The target is the Ig-like C2-type domain of human cardiac myosin-binding protein C.

Target sequence: PRLQLPRHLRQTIQKKVGEPVNLLIPFQGKPRPQVTWTKEGQPLAGEEVSIRNSPTDTILFIRAARRVHSGTYQVTVRIENMEDKATLVLQVVDK

Starting minibinder, 63 residues: GPYAYESEEERREDLYNFVRGDYLHAREGGISEEEIYRQARKYFGASREEFLAVYRRVVREEQ

Structure prediction before any mutation:
């Protein structure tokens, strides 16, 4: 499987407190890959973080950014023993 | 300021994916069309006209 990391996500994603965060990442792979998101090496807990997976993309969404959302995220797509990973850096700053 | 892009094709593709992502969550009561536009302008340099064309495309595709 292969992630197609958009260019705007390959650099630090800077958001202000209160802004929505939308990390949509297309991918390829058959059969449908298993998708896993982590933050700072840990599974994500649901606090305004919504993850939506489809056969061709994954979306991590935060309705209103807070400073606690800053950090390094990883997304992994996997089929059996094959995987691809991408790292994203989110920085939430004051208005 | 807007994200930096080396080509218009790359910028347009990212704008489309961004708008689609926001639209899918907006259907669940998360983001208004106007807020999606403000983000599209701020981060991708989209005009109102460009945004509306993309937004209408997304709406058609998701019906």
């Amino acid at each position: 499987p292969r992630l197609q990391l958009p260019r705007h996500l390959r650099q630090t994603i800077q958001k202000k407190v209160g802004e929505p965060v939308n990390l949509l990442i297309p991918f390829q792979g058959k059969p449908r890959p298993q998708v896993t998101w982590t933050k700072e090496g840990q599974p994500l807990a649901g606090e305004e973080v919504s993850i939506r997976n489809s056969p061709t993309d994954t979306i991590l969404f935060i309705r209103a950014a807070r400073r606690v959302h800053s950090g390094t995220y990883q997304v992994t797509v996997r089929i059996e023993n094959m995987e691809d990973k991408a790292t994203l850096v989110l920085q939430v700053v004051d208005k | 300021g807007p994200y930096a892009y080396e080509s218009e094709e790359e910028r347009r593709e990212d704008l489309y994916n961004f708008v689609r992502g926001d639209y899918l969550h907006a259907r669940e009561g998360g983001i208004s069309e106007e807020e999606i536009y403000r983000q599209a302008r701020k981060y991708f340099g989209a005009s109102r006209e460009e945004f509306l064309a993309v937004y209408r495309r997304v709406v058609r595709e998701e019906q």

All structures and binding changes here come from computer predictions, and none has been measured in the lab.

The first design changes the binder's A to S at position 4, I to T at 31, Q to T at 39 and F to R at 44. Predicted binding suffers relative to the starting sequence, our initial reference. Before the edits, I31 rests on target P20 and F61, Q39 hydrogen bonds to target K15, and F44 lies against target H8, while A4 reaches target R7 through its backbone. The variant has no reliable placement. Losing two hydrophobic side chains may hurt, but no single edit can be blamed.

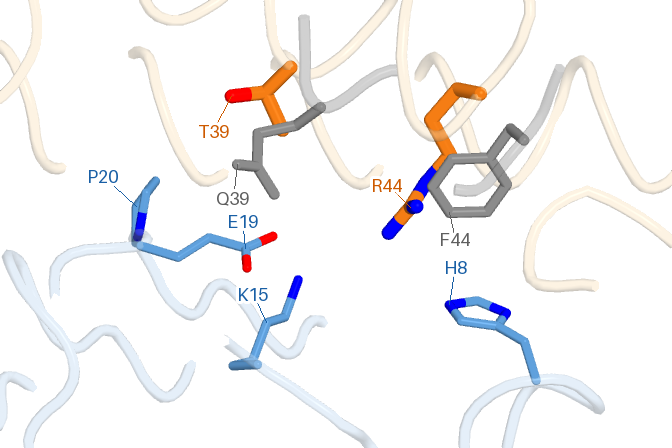
Q to T at 39 and F to R at 44, with old side chains gray, new ones orange, and target H8, K15, E19 and P20 blue. Here and below, any dashes link polar atoms that lie close in one sampled model; a bond that most other predictions lack is treated as absent in the text.

With L to P at position 24, the design is predicted to underperform the reference. The binder's L24 sits in its first helix and only grazes target R52 and I59. Proline lacks the backbone NH used in helical hydrogen bonds, but the variant cannot be placed with confidence, so the cause stays open.

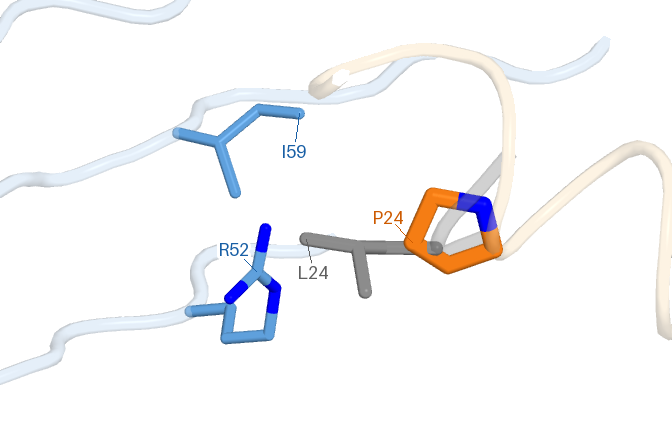
L to P at 24, beside target R52 and I59.

The next design combines Y to I at position 3, E to D at 6, D to Y at 22 and L to P at 24. Modelled binding is far stronger, and this becomes the reference. D22 touched only target N22, whereas Y22 gives up a hydrogen bond to spread across target P20, N22 and F61. An aromatic ring plausibly suits that proline and phenylalanine surface better than a carboxylate does.

I3 adds target R7 to its position's contact with target H8, D6 keeps the salt bridge to target R7, and P24 settles against target R52. The credit cannot be divided, but notice that the proline that hurt alone is carried forward in different company.

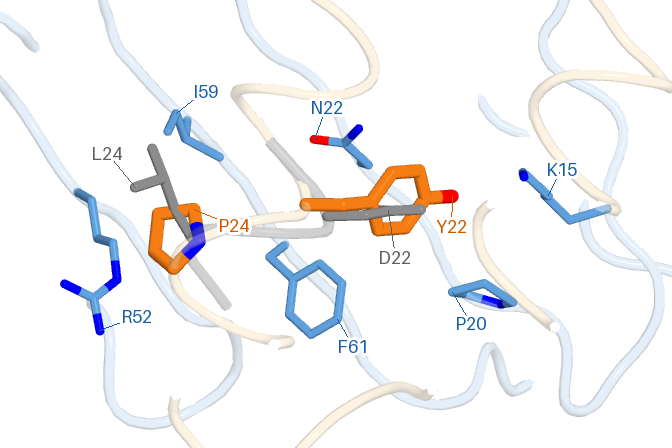
D to Y at 22 and L to P at 24, with target P20, N22, R52 and F61.

After G to V at position 21, the predicted interaction suffers badly. G21, in the first helix, just brushes target N22, L24 and I59, and the valine variant finds no dependable pose. A lightly contacting glycine can look like a gap to fill, but its small size may be what lets the helix lie close to the target's strands.

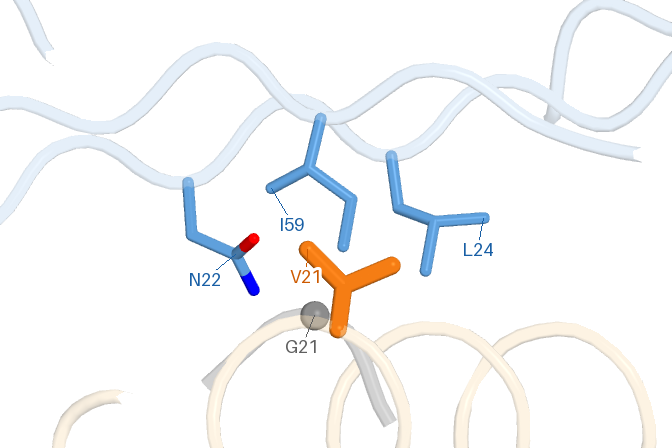
G to V at 21, laid onto the earlier pose near target N22, L24 and I59.

N to D at position 17 is a large predicted impairment. N17 lies against target L24 from the first helix, and the variant has no trustworthy placement. Aspartate is nearly the same shape as asparagine, so the likely problem is putting a negative charge against a hydrophobic side chain.

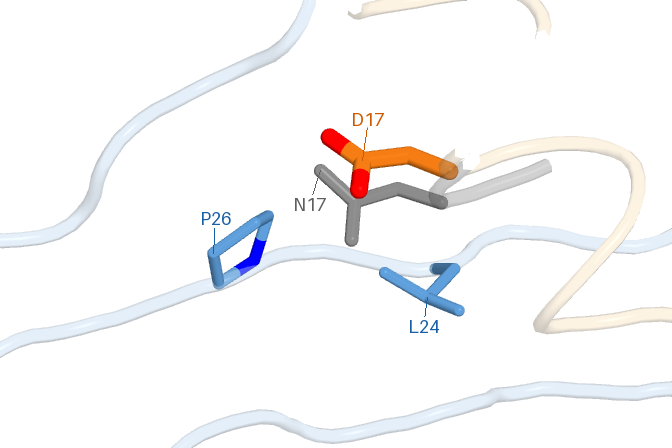
N to D at 17, with target L24 and P26.

For H to E at position 25 with Q to I at 39, computed binding drops sharply. In the reference, H25 leans on target F61, and Q39 in the second helix hydrogen bonds to target K15 and E19. Glutamate would bring charge to the aromatic contact, and isoleucine's side chain cannot make those bonds. Either could explain why no convincing complex emerges.

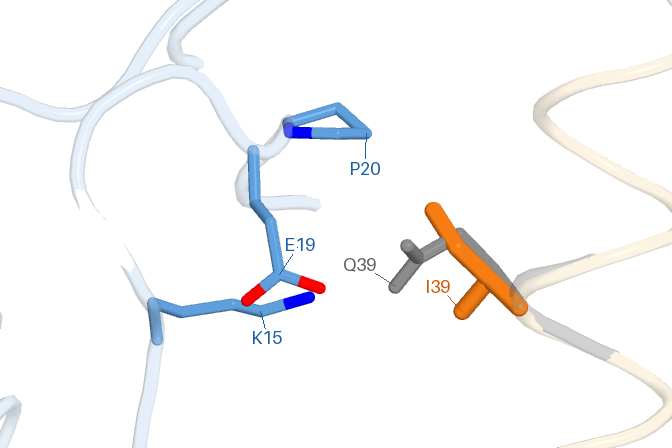
Q to I at 39, laid onto the earlier pose near target K15, E19 and P20.

The design with G to I at position 21 is expected to underperform the reference by a wide margin. As with valine, glycine's light contact with target N22, L24 and I59 gives way to an uncertain pose. Both results suggest there is no room for a branched side chain here.

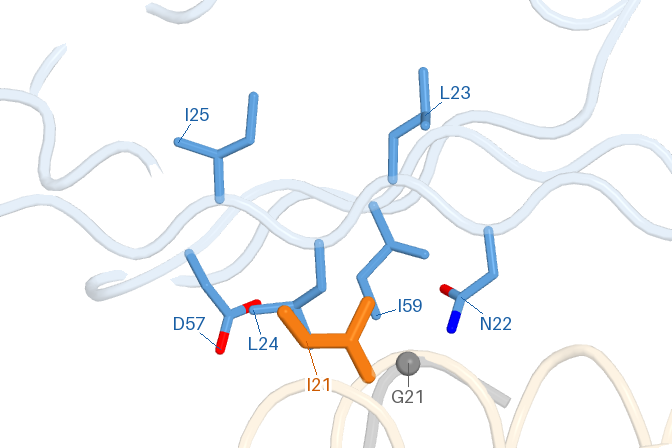
G to I at 21, laid onto the earlier pose among target N22, L24, D57 and I59.

With Y to D at position 22 and H to Q at 25 in place, predicted binding is much weaker than for the reference. D22 recovers its hydrogen bond to target N22 but leaves target P20 and F61, while Q25 still touches target F61. Elsewhere, F18 loses target H8 and P24 loses target R52. Broad coverage at 22 seems worth more than that hydrogen bond, though the edit at 25 may contribute.

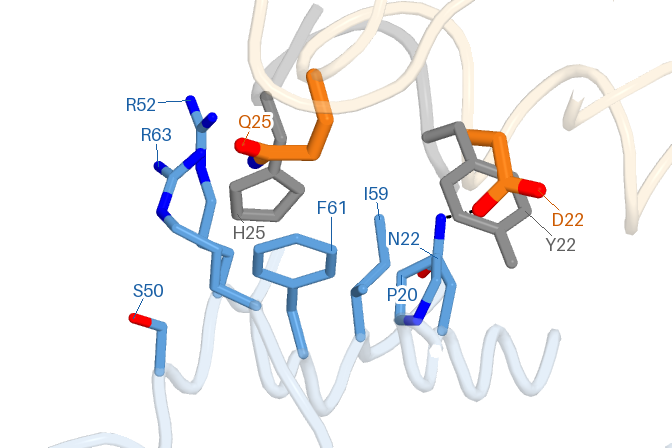
Y to D at 22 and H to Q at 25, with target P20, N22 and F61.

Given D to E at position 6 and Y to F at 22, the modelled interaction benefits, making this the new reference. F22 covers target P20, N22 and F61 just as tyrosine did, so those contacts do not need the hydroxyl. E6, in a loop, loses the salt bridge to target R7, while Q39 gains a hydrogen bond to the backbone of target P20. The contacts do not settle which edit helps.

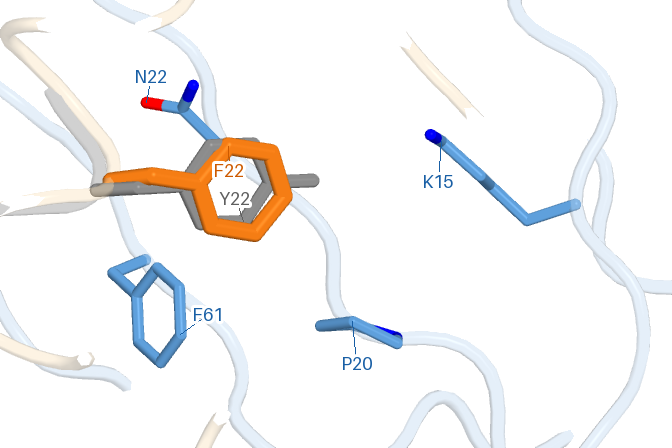
Y to F at 22, with target K15, P20, N22 and F61.

E to D at position 10 plus Q to V at 39 comes out as a major impairment in the prediction. E10 forms a salt bridge with target R7, and Q39 hydrogen bonds to target K15 and the backbone of target P20. The variant cannot be positioned reliably. Aspartate keeps the charge with less reach, and valine removes the amide, so both could weaken polar links.

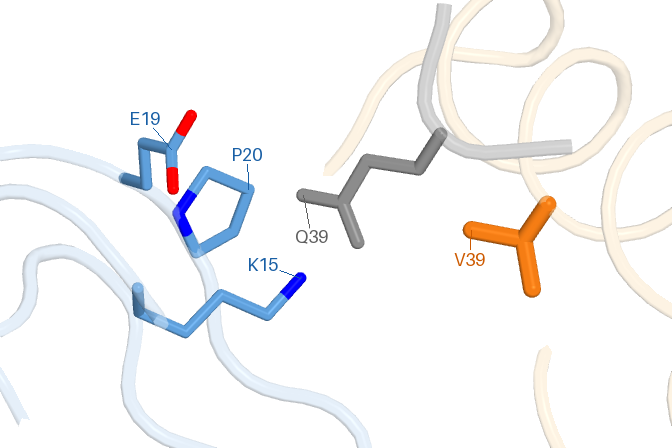
Q to V at 39, with target K15, E19 and P20.

As for H to N at position 25 with G to A at 30, predicted binding suffers heavily. N25 keeps target F61 and gains a hydrogen bond to target N22, and A30 bonds to target R63 through its backbone. However, binder positions 24 and 25 both lose target R52, and F18 loses its backbone bond to target N22. The new bonds apparently fail to make up for what is disturbed.

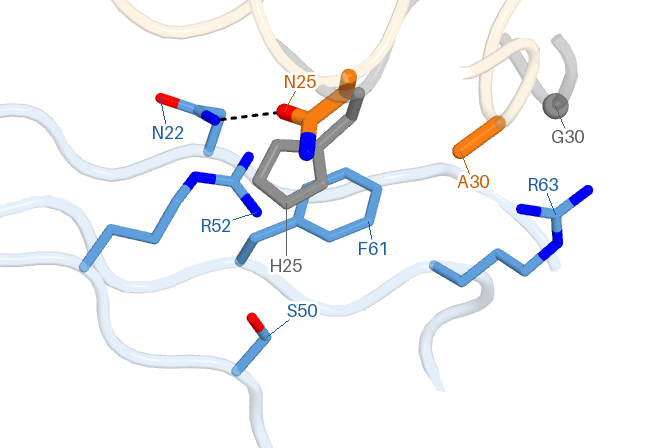
H to N at 25 and G to A at 30, with target N22, R52, F61 and R63.

A design carrying I to M at position 3 and P to T at 24 underperforms the reference in the model. M3 keeps target H8 but trades target R7 for Q11. T24 touches target I59 as well as R52, while R20 comes off target L24. These mixed changes offer no clear explanation.

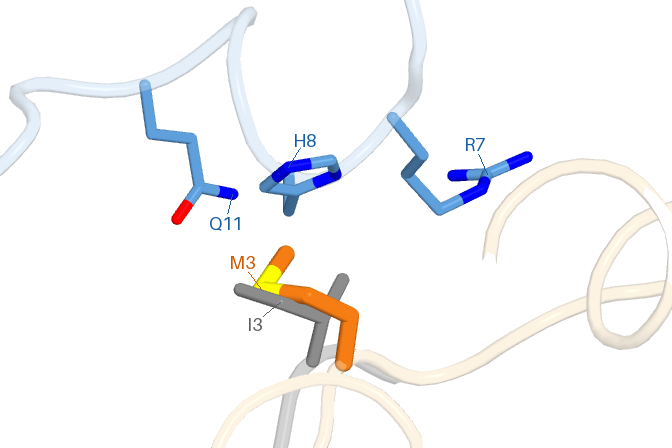
I to M at 3, with target R7, H8 and Q11.

With D to P at position 14, I to E at 31, E to P at 35 and R to G at 38, expected binding is far weaker. In the reference, D14 bonds to the backbone of target R7, I31 and E35 meet target P20, and R38 pairs with target E19. No credible pose remains. A proline in each helix and an added glycine could disrupt the fold, quite apart from putting a charge on a hydrophobic contact at 31.

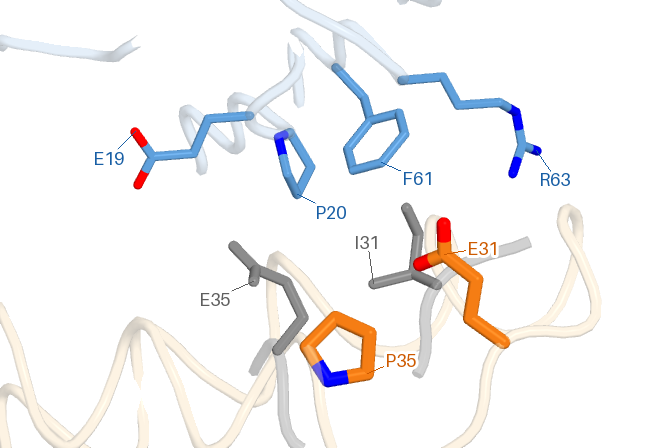
I to E at 31 and E to P at 35, laid onto the earlier pose near target E19, P20, F61 and R63.

Following Y to T at position 43, the predicted interaction benefits, and this design takes over as the reference. Y43, in the second helix, hydrogen bonded to target K15, whereas T43 sits against target H8. G30 gains a backbone bond to target R63, and E35 is no longer close to the like charge of target E19. This edit stands alone, so it earns the credit, perhaps because a smaller side chain lets the helix seat more comfortably.

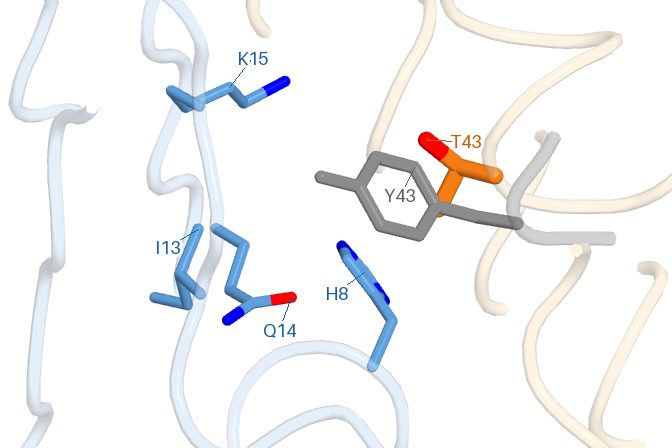
Y to T at 43, with target H8, Q14 and K15.

R to F at position 20 is a predicted impairment. Arginine does two jobs from the first helix, lying along target L24 and forming a salt bridge with target D57. Phenylalanine only skims both. Although E28 gains a salt bridge with target R63, the ring seems a poor substitute for a long, flexible cation.

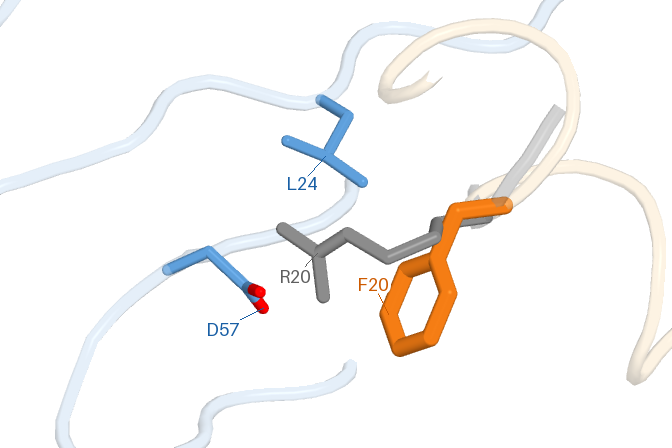
R to F at 20, with target L24 and D57.

For R to K at position 20 with F to Y at 22, computed binding is essentially unaffected, and the reference stays. Lysine preserves both the contact with target L24 and the salt bridge to target D57, and tyrosine still covers target P20, N22 and F61. Keeping the class of side chain appears sufficient for this pair.

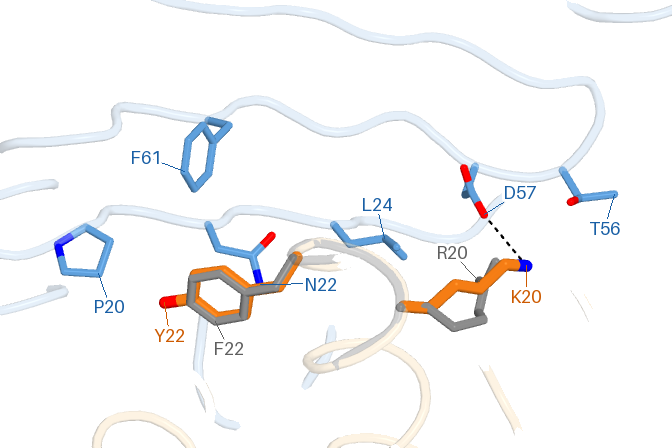
R to K at 20 and F to Y at 22, with target P20, N22, L24, D57 and F61.

The design with H to S at position 25 and E to V at 35 is predicted to fall short of the reference. S25 retains target F61 but no longer reaches target R52, while V35 keeps the contact with target P20. G30 and I31 also let go of target R63. Serine may be too short, though its effect is not isolated.

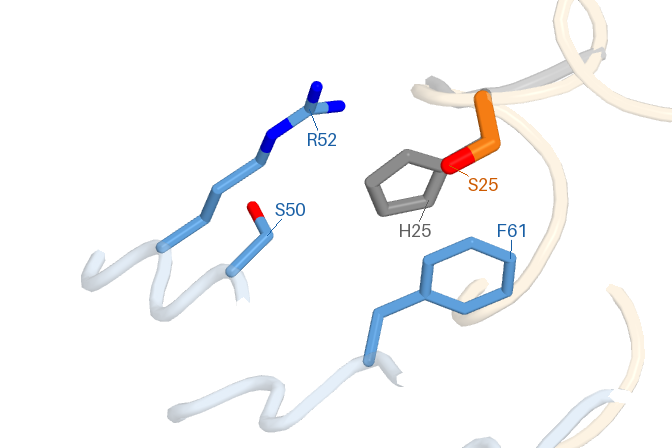
H to S at 25, with target S50, R52 and F61.

With D to V at position 14, F to N at 18, R to E at 20 and P to T at 24, modelled binding is much weaker. The original residues form a stripe along the first helix that meets target P6, R7, H8, N22, L24, R52 and D57. The variant's placement is uncertain, but valine cannot make D14's side-chain hydrogen bond, asparagine removes the ring against target H8, and glutamate would face target D57 with a like charge.

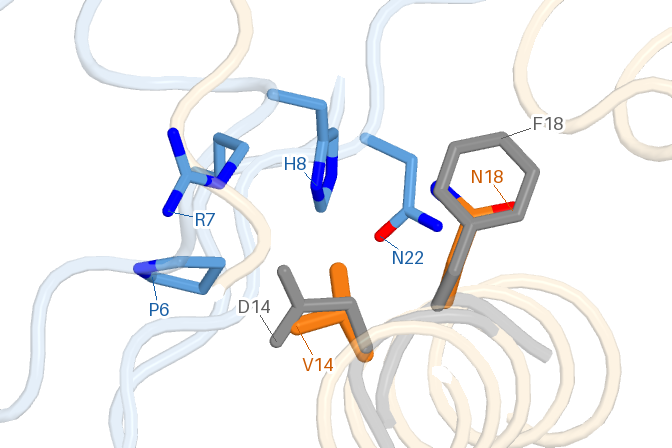
D to V at 14 and F to N at 18, laid onto the earlier pose near target P6, R7, H8 and N22.

After R to N at position 20 and H to F at 25, the predicted interaction suffers. F25 extends histidine's contacts with target R52 and F61 to target S50 and I59. N20 still touches target L24 but loses the salt bridge to target D57, and P24 slips off target R52. The missing positive charge is a reasonable suspect, since it fits the other substitutions at 20.

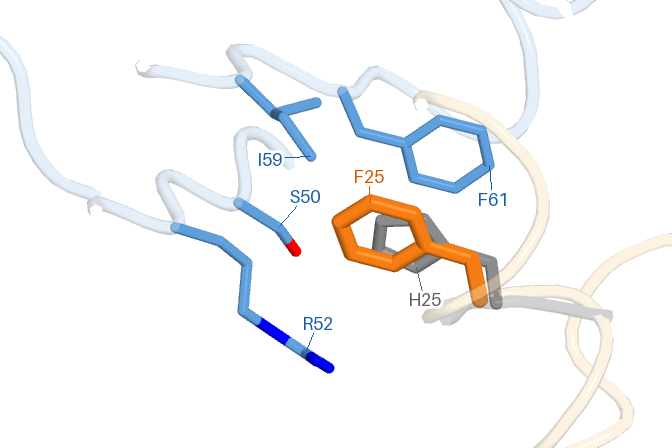
H to F at 25, with target S50, R52, I59 and F61.

The best design overall is the one that introduces T43, and its predicted binding is far better than the starting sequence's. It carries Y to I at position 3, D to F at 22, L to P at 24 and Y to T at 43, with position 6 back at its original glutamate.

Final sequence: GPIAYESEEERREDLYNFVRGFYPHAREGGISEEEIYRQARKTFGASREEFLAVYRRVVREEQ

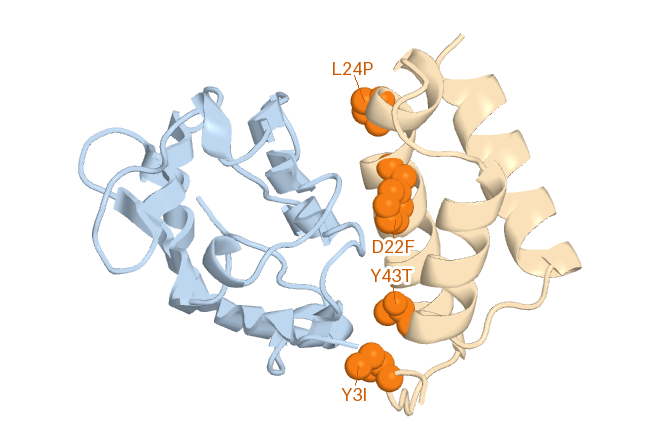
The final complex, with the target pale blue, the binder pale orange and side chains that differ from the start as orange spheres.

Against this target, the predictions favor a first helix that lies close to the strands. That means an aromatic residue at binder position 22 over target P20, N22 and F61, glycine at 21, neutral asparagine at 17, and arginine or lysine at 20 to span target L24 and D57. Histidine at 25 meets target R52 and F61, and every design replacing it fares worse, though always alongside another edit.

Around that core, the favored design holds target P6, R7 and H8 using hydrophobic or aromatic I3, Y5, F18 and F44 together with acidic E10 and D14. In the second helix, it keeps glutamine at 39 for target K15 and E19 and lysine at 42 for target E19, and it prefers threonine to tyrosine at 43.

The predictions argue against branched residues at 21, aspartate at 17 and loss of the positive charge at 20. Combined edits also cast doubt on aspartate at 22, polar replacements for I31 and removal of the amide at 39. Treat proline at 24 as dependent on its context, since it belongs to the best design yet weakens predicted binding when added alone to the starting sequence.